# Substitutions in an antibody Fv designed against a YCII-related domain

The target was a YCII-related domain-containing protein, or possibly one domain of it. The site comprised a helical face rich in methionine and glutamine, together with an adjoining loop.

Target sequence: MSKFIVMYHARAPYMQMMQEMGATQEDMQAQMQAWMEWAGRCGDVLPEMGGPMVGNLKLTNAGSSASDRNVVGYSILEAENMAGAQAILEDHPHFKLDPSCEIEVHEVMNMPGQG

Starting Fv: VH: QVQLQESGPGLVAPSQSLSITCTVSGFSPYNYFVNWVRQPPGKGLEWLGMIMFGIFFFYNSALKSRLSISKDNSKSQVFLKMNSLHTDDTARYYCARIDIIKIDYWGQGTTVTVSS VL: DIVLTQSPASLSASVGETVTITCRASGNPSKFLAWYQQKQGKSPQLLVYYGSKLADGVPSRFSGSGSGTQYSLKINSLQPDDFGSYYCQHQSPTSTFGGGTKLEIK

In silico complex, binder last:
């Protein structure tokens, strides 16, 4: 089993997108229920559901600036390989919120001697 | 280490408002859900509401018109406000952390008595 | 909203006995069902989540089971420290608790 970093991309943070769409509390509840149902289907292979993120900072040797990577949330998954991680993310509720929503997945390499 | 601690007014008059503070440490409200639960004396647990991911708010439908939850991230605090209090709102009030599918850490609770 | 009905409301048993507490849901909670123990004057503590998974540090004499709308908490070899109140809970974006079961030692 390997760990996978799941990064959720979108044009704006979740709260901002929901507000711009005029989402009611019922709409927000339905969206969160979809996330919880996905998380429940994952069970133990989702050690960290993660959460929404804001304040994208880029740091370089020359200083800091706003990041343009549009990462608005994350999760941590466990799977045998990338194809397994991809299958877990099929029909993920993030895709249904806005056309800009995308998911980026990275495999964490196991270092020698780590348990 | 994960800690949650409630701080409230103790005694409040009927028709007034209740405000309780949950101070959290050892986790970020953005990464975990914070629930509010109350327990009247000698009775069972009643869920009041939740803040999810630090930005989504959900309430017990029977109490929704009287409840609001807010936060102050700079102080690691979550607040519960309840308006138009009745004596039936006398209870021990808990804040608790929820992981995806479980409430894994509870505060010790704070007792609020609604009485003239 | 799912309503949870616990039975029995109270139960007396002796040390060493095995007891079972049930929780019936008005709709399918899809295994998003947890069990909590509350000792007198203390905060609740998680025992079981996702229907059957034991929380860290909980003795293996506790077990949860169930499917569909019916779930159970079983306590094998009852110990003196096990008496108190037990609650089932369903978690969605909202949450619901059962009415509780008070376990008293004979």
């Amino acid at each position: 089993m390997s760990k996978f970093i799941v990064m959720y991309h979108a044009r704006a943070p979740y709260m901002q997108m929901m507000q711009e769409m005029g989402a009611t509390q019922e709409d927000m509840q339905a969206q969160m229920q979809a996330w919880m149902e996905w998380a429940g289907r994952c069970g133990d292979v989702l050690p960290e559901m993660g959460g929404p993120m804001v304040g994208n900072l880029k740091l370089t040797n020359a200083g800091s600036s706003a990041s343009d990577r549009n990462v608005v949330g994350y999760s941590i998954l466990e799977a045998e390989n990338m194809a397994g991680a991809q299958a877990i993310l099929e029909d993920h509720p993030h895709f249904k919120l806005d056309p800009s929503c995308e998911i980026e997945v990275h495999e964490v390499m196991n270092m020698p001697g780590q348990g | 280490q994960v800690q949650l601690q409630e701080s409230g007014p103790g005694l409040v008059a009927p028709s007034q408002s209740l405000s309780i503070t949950c101070t959290v440490s050892g986790f970020s409200p953005y990464n975990y859900f914070v629930n509010w639960v109350r327990q009247p004396p000698g009775k069972g647990l009643e869920w009041l509401g939740m803040i999810m991911f630090g930005i989504f708010f959900f309430y017990n439908s029977a109490l929704k018109s009287r409840l609001s939850i807010s936060k102050d991230n700079s102080k690691s605090q979550v607040f519960l406000k309840m308006n138009s209090l009745h004596t039936d709102d006398t209870a021990r009030y808990y804040c608790a952390r929820i992981d995806i599918i479980k409430i894994d850490y509870w505060g010790q609770g704070t007792t609020v008595t609604v009485s003239s | 909203d799912i309503v949870l009905t616990q039975s029995p409301a109270s139960l007396s048993a002796s040390v060493g006995e095995t007891v079972t507490i049930t929780c019936r849901a008005s709709g399918n909670p899809s295994k998003f069902l947890a069990w909590y123990q509350q000792k007198q004057g203390k905060s609740p503590q998680l025992l079981v989540y996702y229907g059957s998974k034991l929380a860290d540090g909980v003795p293996s004499r506790f077990s949860g089971s169930g499917s569909g709308t019916q779930y159970s908490l079983k306590i094998n070899s009852l110990q003196p420290d096990d008496f108190g109140s037990y609650y089932c809970q369903h978690q969605s974006p909202t949450s619901t608790f059962g009415g509780g079961t008070k376990l008293e030692i004979k």

All structures and outcomes here were computed from a structural model, and none was verified by measurement. Numbering runs sequentially along each chain, following no antibody scheme. Binder residues are marked VH or VL, and unmarked residues belong to the target. Each variant was made from, and compared with, the parent sequence, meaning the best design up to that point.

## VH I55->F

VH I55, in CDR-H2, rested against M15 on a target helix. With phenylalanine there, predicted binding was essentially unchanged, and the parent sequence was kept. The ring retained M15 and also reached Q19, but that extra surface apparently added little.

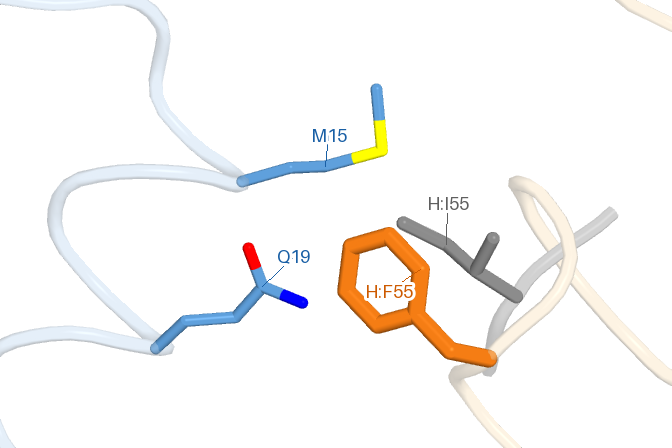
VH I55->F near M15 and Q19, with the old side chain in gray (overlaid on the new pose), the new one in orange and target residues in blue. These views use one predicted model apiece and draw its polar contacts as dashes; a bond that most other predictions lack is treated as absent in the text.

## VH F53->I / VH F56->S / VL P93->M

In CDR-H2, VH F53 lay against M32, M49, G51 and P52, and VH F56 against M28 and M32. VL P93, in CDR-L3, met Q29, M32 and Q33. The variant was a comparable predicted binder and was not adopted.

The pose shifted: VH I53 met V54, VH S56 only grazed M15, and VH M52 gained M15. VL M93 contacted Q29 and M32, with a backbone hydrogen bond to Q29. These new contacts may have offset the loss of the aromatic rings.

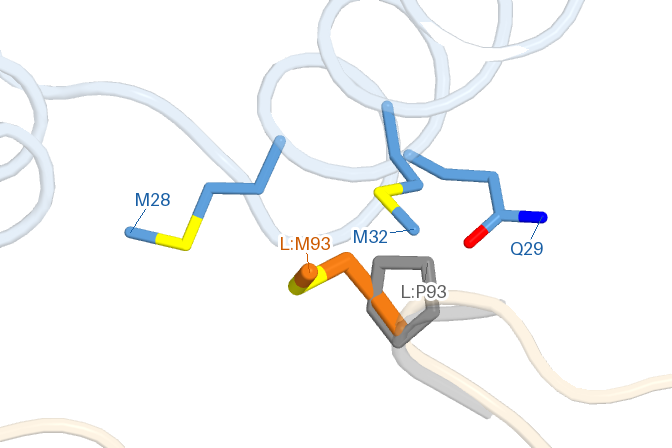
VL P93->M near M28, Q29 and M32, with the old binder overlaid on the new pose.

## VL S30->K / VL T94->I

VL S30, in CDR-L1, had no consistent target contact, while VL T94, in CDR-L3, just brushed Q29. The pair gave a large predicted gain and became the parent sequence.

VL K30 formed a salt bridge with E37, and VL I94 settled against Q29. As the pose shifted, VH Y30 met G50 and the VL S92 backbone hydrogen-bonded to Q29. Charge pairing and fuller coverage of the helix plausibly both helped, although neither substitution was tested alone.

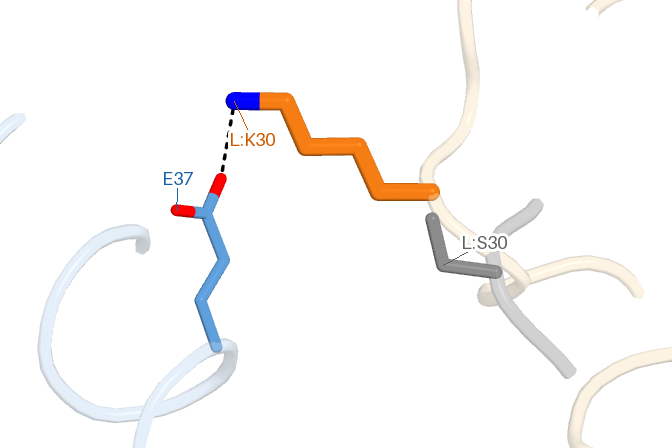
VL S30->K beside E37.

## VH Y59->L

VH Y59, in CDR-H2, made only glancing contact with Q25. Leucine was predicted to impair binding, so tyrosine stayed.

VH L59 found no lasting partner, and the pose moved. VH Y30 lost G50, and VH F53 exchanged M32 and G51 for M15, while VH M52 gained M28 and the VH I55 backbone bonded to Q25. The tyrosine may therefore have mattered indirectly, by supporting the orientation of its neighbors.

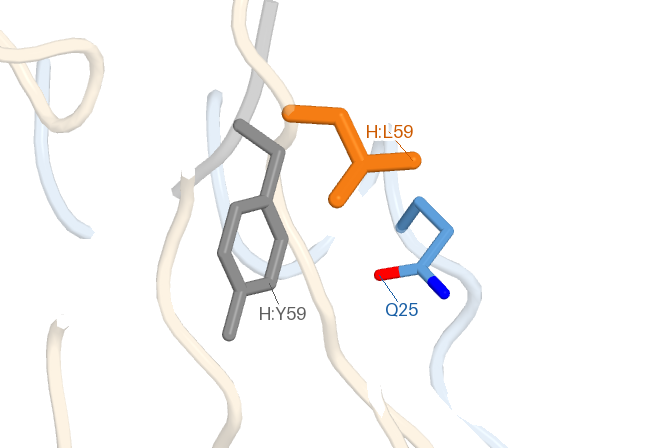
VH Y59->L, shown with Q25.

## VH N31->R / VH F53->W / VL S92->A

VH N31, in CDR-H1, skimmed E48 and G50, VH F53 covered M32, G51 and P52, and VL S92 hydrogen-bonded to Q29. Predicted binding was improved, and all three substitutions were carried forward.

VH R31 hydrogen-bonded to the L46 backbone. VH W53 spanned M32 and the loop from M49 to P52, bonding to the G50 backbone. VL A92 gave up the Q29 bonds and lightly touched Q33 and M36. Elsewhere, VH I101 gained G40, VL P93 gained Q33 and VL Q91 lost M36. Arginine's reach and tryptophan's ring NH probably suited the loop's exposed carbonyls, though individual credit could not be assigned.

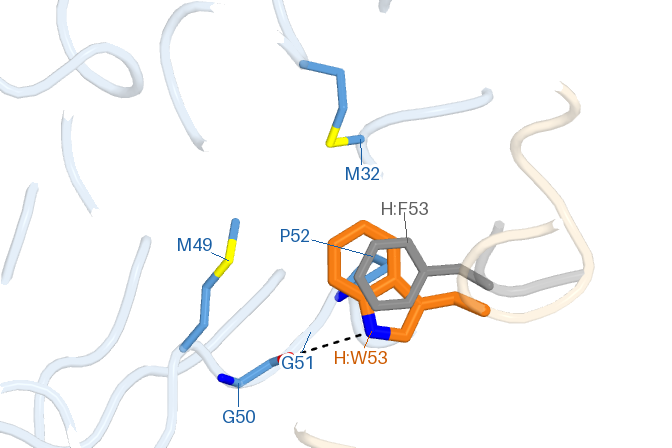
VH F53->W with M32, M49, G50, G51 and P52.

## VH F58->L

VH F58, in CDR-H2, sat against Q29 and M32. The leucine variant was a poorer predicted binder and was dropped. It held Q29 but lost M32, suggesting that the ring was needed to bridge them. Aromatic rings also tend to pair well with methionine sulfur.

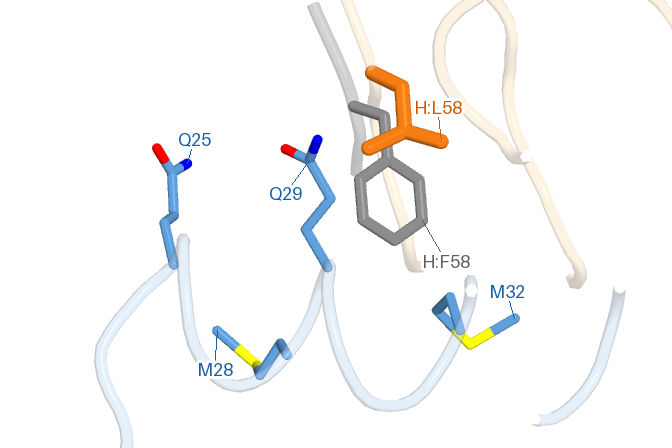
VH F58->L among Q25, M28, Q29 and M32.

## VL P93->A

By this point VL P93 contacted M32, Q33 and M36. Alanine was predicted to improve binding and entered the parent sequence.

VL A93 traded that packing for a backbone hydrogen bond to Q33, while VH M50 and VH I101 picked up M36. Proline lacks an amide hydrogen and constrains the chain, so removing it may have freed the backbone to make this bond.

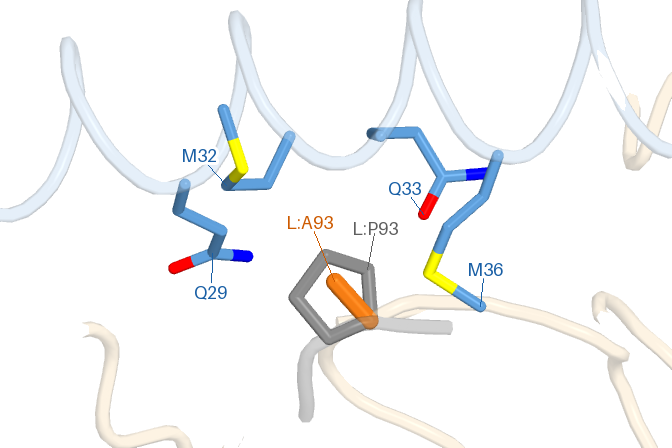
VL P93->A facing Q29, M32, Q33 and M36.

## VH I55->L / VH I101->H / VL F32->L

VH I55 touched M15, VH I101 in CDR-H3 covered M36 and G40, and VL F32 in CDR-L1 lay over E37 and G40. Predicted binding stayed about the same, and the parent sequence was retained.

VH L55 only grazed M15 and P52, as VH H101 did G40, and VH M50 lost M36. However, VL L32 met M36 and E37, and packing appeared between VL K30 and E37, VL Y50 and G40, and VL A93 and M32. Closer VL contact perhaps balanced looser VH contact.

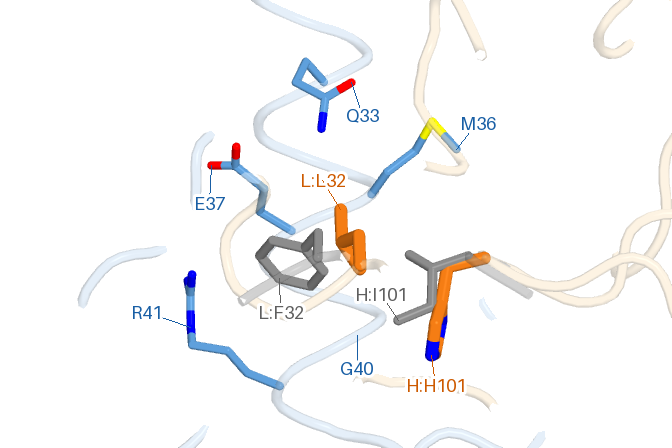
VL F32->L / VH I101->H with Q33, M36, E37, G40 and R41.

## VH I55->M / VH F57->L / VL F32->H

VH I55 rested on M15, nearby VH F57 brushed Q25, and VL F32 covered E37 and G40. There was no clear predicted gain or loss, so the variant was set aside.

VH M55 kept M15, the VH L57 backbone bonded to Q25, and VL H32 kept only E37. VH I100 moved from A39 to M36 and M49, which VH M50 and VH W53 respectively released. Contacts seem to have been redistributed without net benefit.

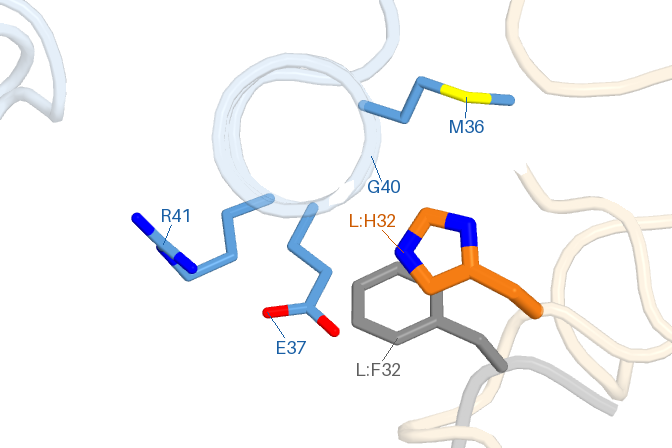
VL F32->H near M36, E37, G40 and R41.

## VH I101->H / VL A92->Q

VH I101 lay against M36 and G40, and VL A92 skimmed Q33 and M36. Predicted binding was reduced, and neither substitution was kept.

VH H101 scarcely reached G40. VL Q92 hydrogen-bonded to Q33 and E37, and VH Y30 and VH W53 gained loop contacts, but the VL A93 bond to Q33 disappeared. The additions probably failed to repay that loss and the weaker nonpolar packing. Histidine had also appeared in a neutral variant, so it could not be blamed alone.

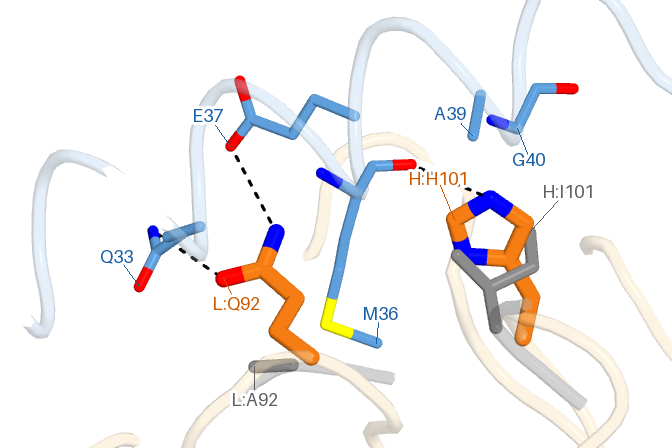
VL A92->Q / VH I101->H with Q33, M36, E37, A39 and G40.

## VH G54->D

VH G54, in CDR-H2, had no persistent contact with the target. Aspartate left predicted binding effectively unchanged and was not retained. It found no partner either, which probably explains why the added charge mattered little.

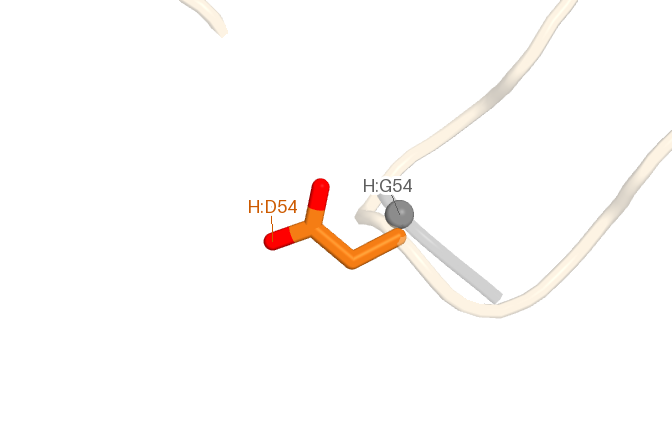
VH G54->D, with no target residue near enough to be drawn.

## VH Y30->F

VH Y30, in CDR-H1, lightly touched E48, G50, G51 and the strand residue Y74. The variant was a similar predicted binder, and tyrosine remained. Phenylalanine made equally faint contact with M49, G50, G51 and Y74, implying that the hydroxyl contributed little.

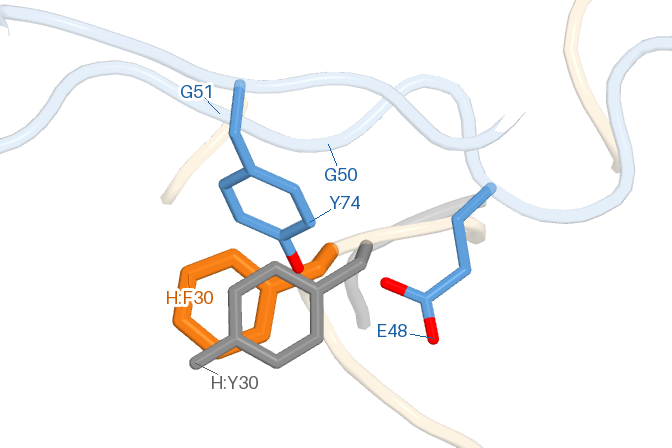
VH Y30->F beside E48, G50, G51 and Y74.

## VH W53->Y / VL I94->Q

VH W53 contacted M32, M49, G51 and P52 and bonded to the G50 backbone, while VL I94 leaned on Q29. The result was a large predicted loss, and the variant was discarded.

VH Y53 preserved the hydrogen bond and lay along G50 to P52 but lost both methionines, although VH I100 picked up M49. VL Q94 still met Q29. Poorer methionine coverage by the smaller ring, the cost of burying a polar glutamine, or both could have been responsible.

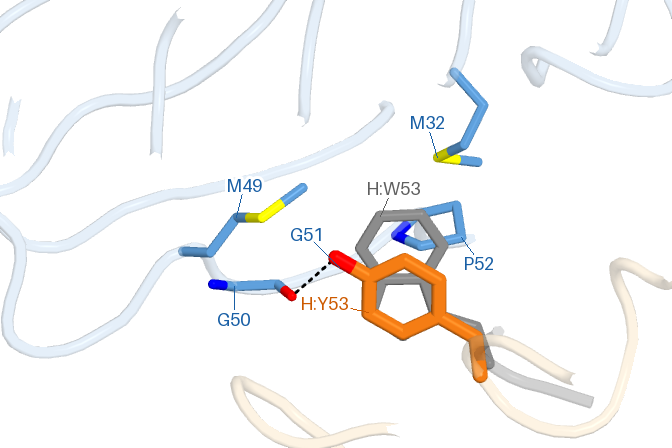
VH W53->Y with M32, M49, G50, G51 and P52.

## VH R31->A / VH F58->M / VL A93->P

VH R31 bonded to the L46 backbone and touched P47, VH F58 bridged Q29 and M32, and the VL A93 backbone bonded to Q33. Predicted binding was sharply reduced, so the parent sequence stood.

VH A31 lost hold of the target, and VH M58 met Q25, M28 and Q29 but not M32. VL P93 packed broadly on Q29, M32, Q33 and M36 without the hydrogen bond. Earlier single substitutions suggest that the VH 58 and VL 93 changes both contributed, while the arginine's share remained unclear.

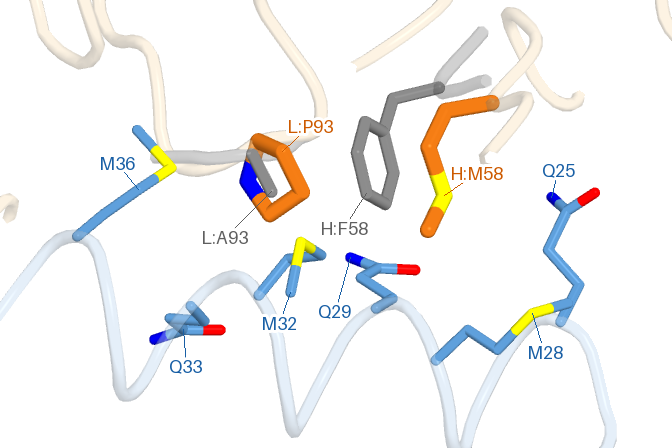
VL A93->P / VH F58->M along Q25, M28, Q29, M32, Q33 and M36.

## VH I100->K

VH I100, in CDR-H3, rested on A39 near the end of the helix. Lysine made a better predicted binder and was carried forward.

VH K100 lay along A39, L46 and M49 and hydrogen-bonded to the G43 and L46 backbones. VH R31 gained a bond to Y74, VH W53 reached W35, and VH F33 replaced VH M50 on M36. Lysine probably fitted because its hydrocarbon stem supplied packing while its amine reached the loop carbonyls.

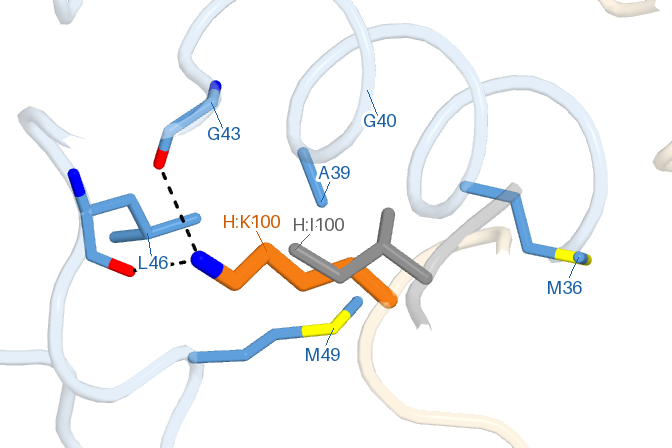
VH I100->K among M36, A39, G40, G43, L46 and M49.

## The final design and what the target favors

The best design carried VH N31->R / VH F53->W / VH I100->K and VL S30->K / VL S92->A / VL P93->A / VL T94->I. Its predicted binding was greatly improved over the start, and its interface was modelled with confidence.

Final Fv: VH: QVQLQESGPGLVAPSQSLSITCTVSGFSPYRYFVNWVRQPPGKGLEWLGMIMWGIFFFYNSALKSRLSISKDNSKSQVFLKMNSLHTDDTARYYCARIDKIKIDYWGQGTTVTVSS VL: DIVLTQSPASLSASVGETVTITCRASGNPKKFLAWYQQKQGKSPQLLVYYGSKLADGVPSRFSGSGSGTQYSLKINSLQPDDFGSYYCQHQAAISTFGGGTKLEIK

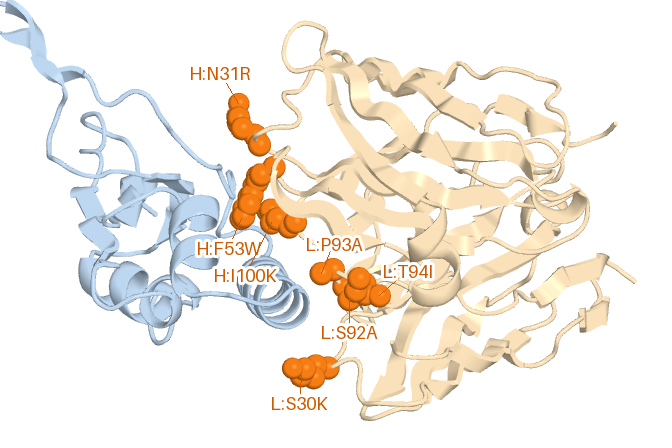
The whole final complex, with the target in pale blue, the binder in pale orange and side chains that differ from the start as orange spheres.

The predictions favored aromatic coverage of the target's methionines, with tryptophan at VH 53 spanning M32, W35 and M49, and phenylalanine at VH 58 over M28, Q29 and M32. Around this core they favored long, positively charged side chains: VH K100 for the G43 and L46 backbones, VL K30 for E37, and VH R31, which ended in a salt bridge with E48. In CDR-L3, they favored alanine at VL 93, with its backbone bonded to Q33, between a small residue at VL 92 and a nonpolar one at VL 94. Of these preferences, only those at VH 58, VH 100 and VL 93 were isolated by single substitutions.

The changes tried at VH 30, VH 54 and VH 55 made little predicted difference. The predictions argued against removing the rings at VH 58 or VH 59, placing proline at VL 93, and the pairs VH W53->Y / VL I94->Q and VH I101->H / VL A92->Q.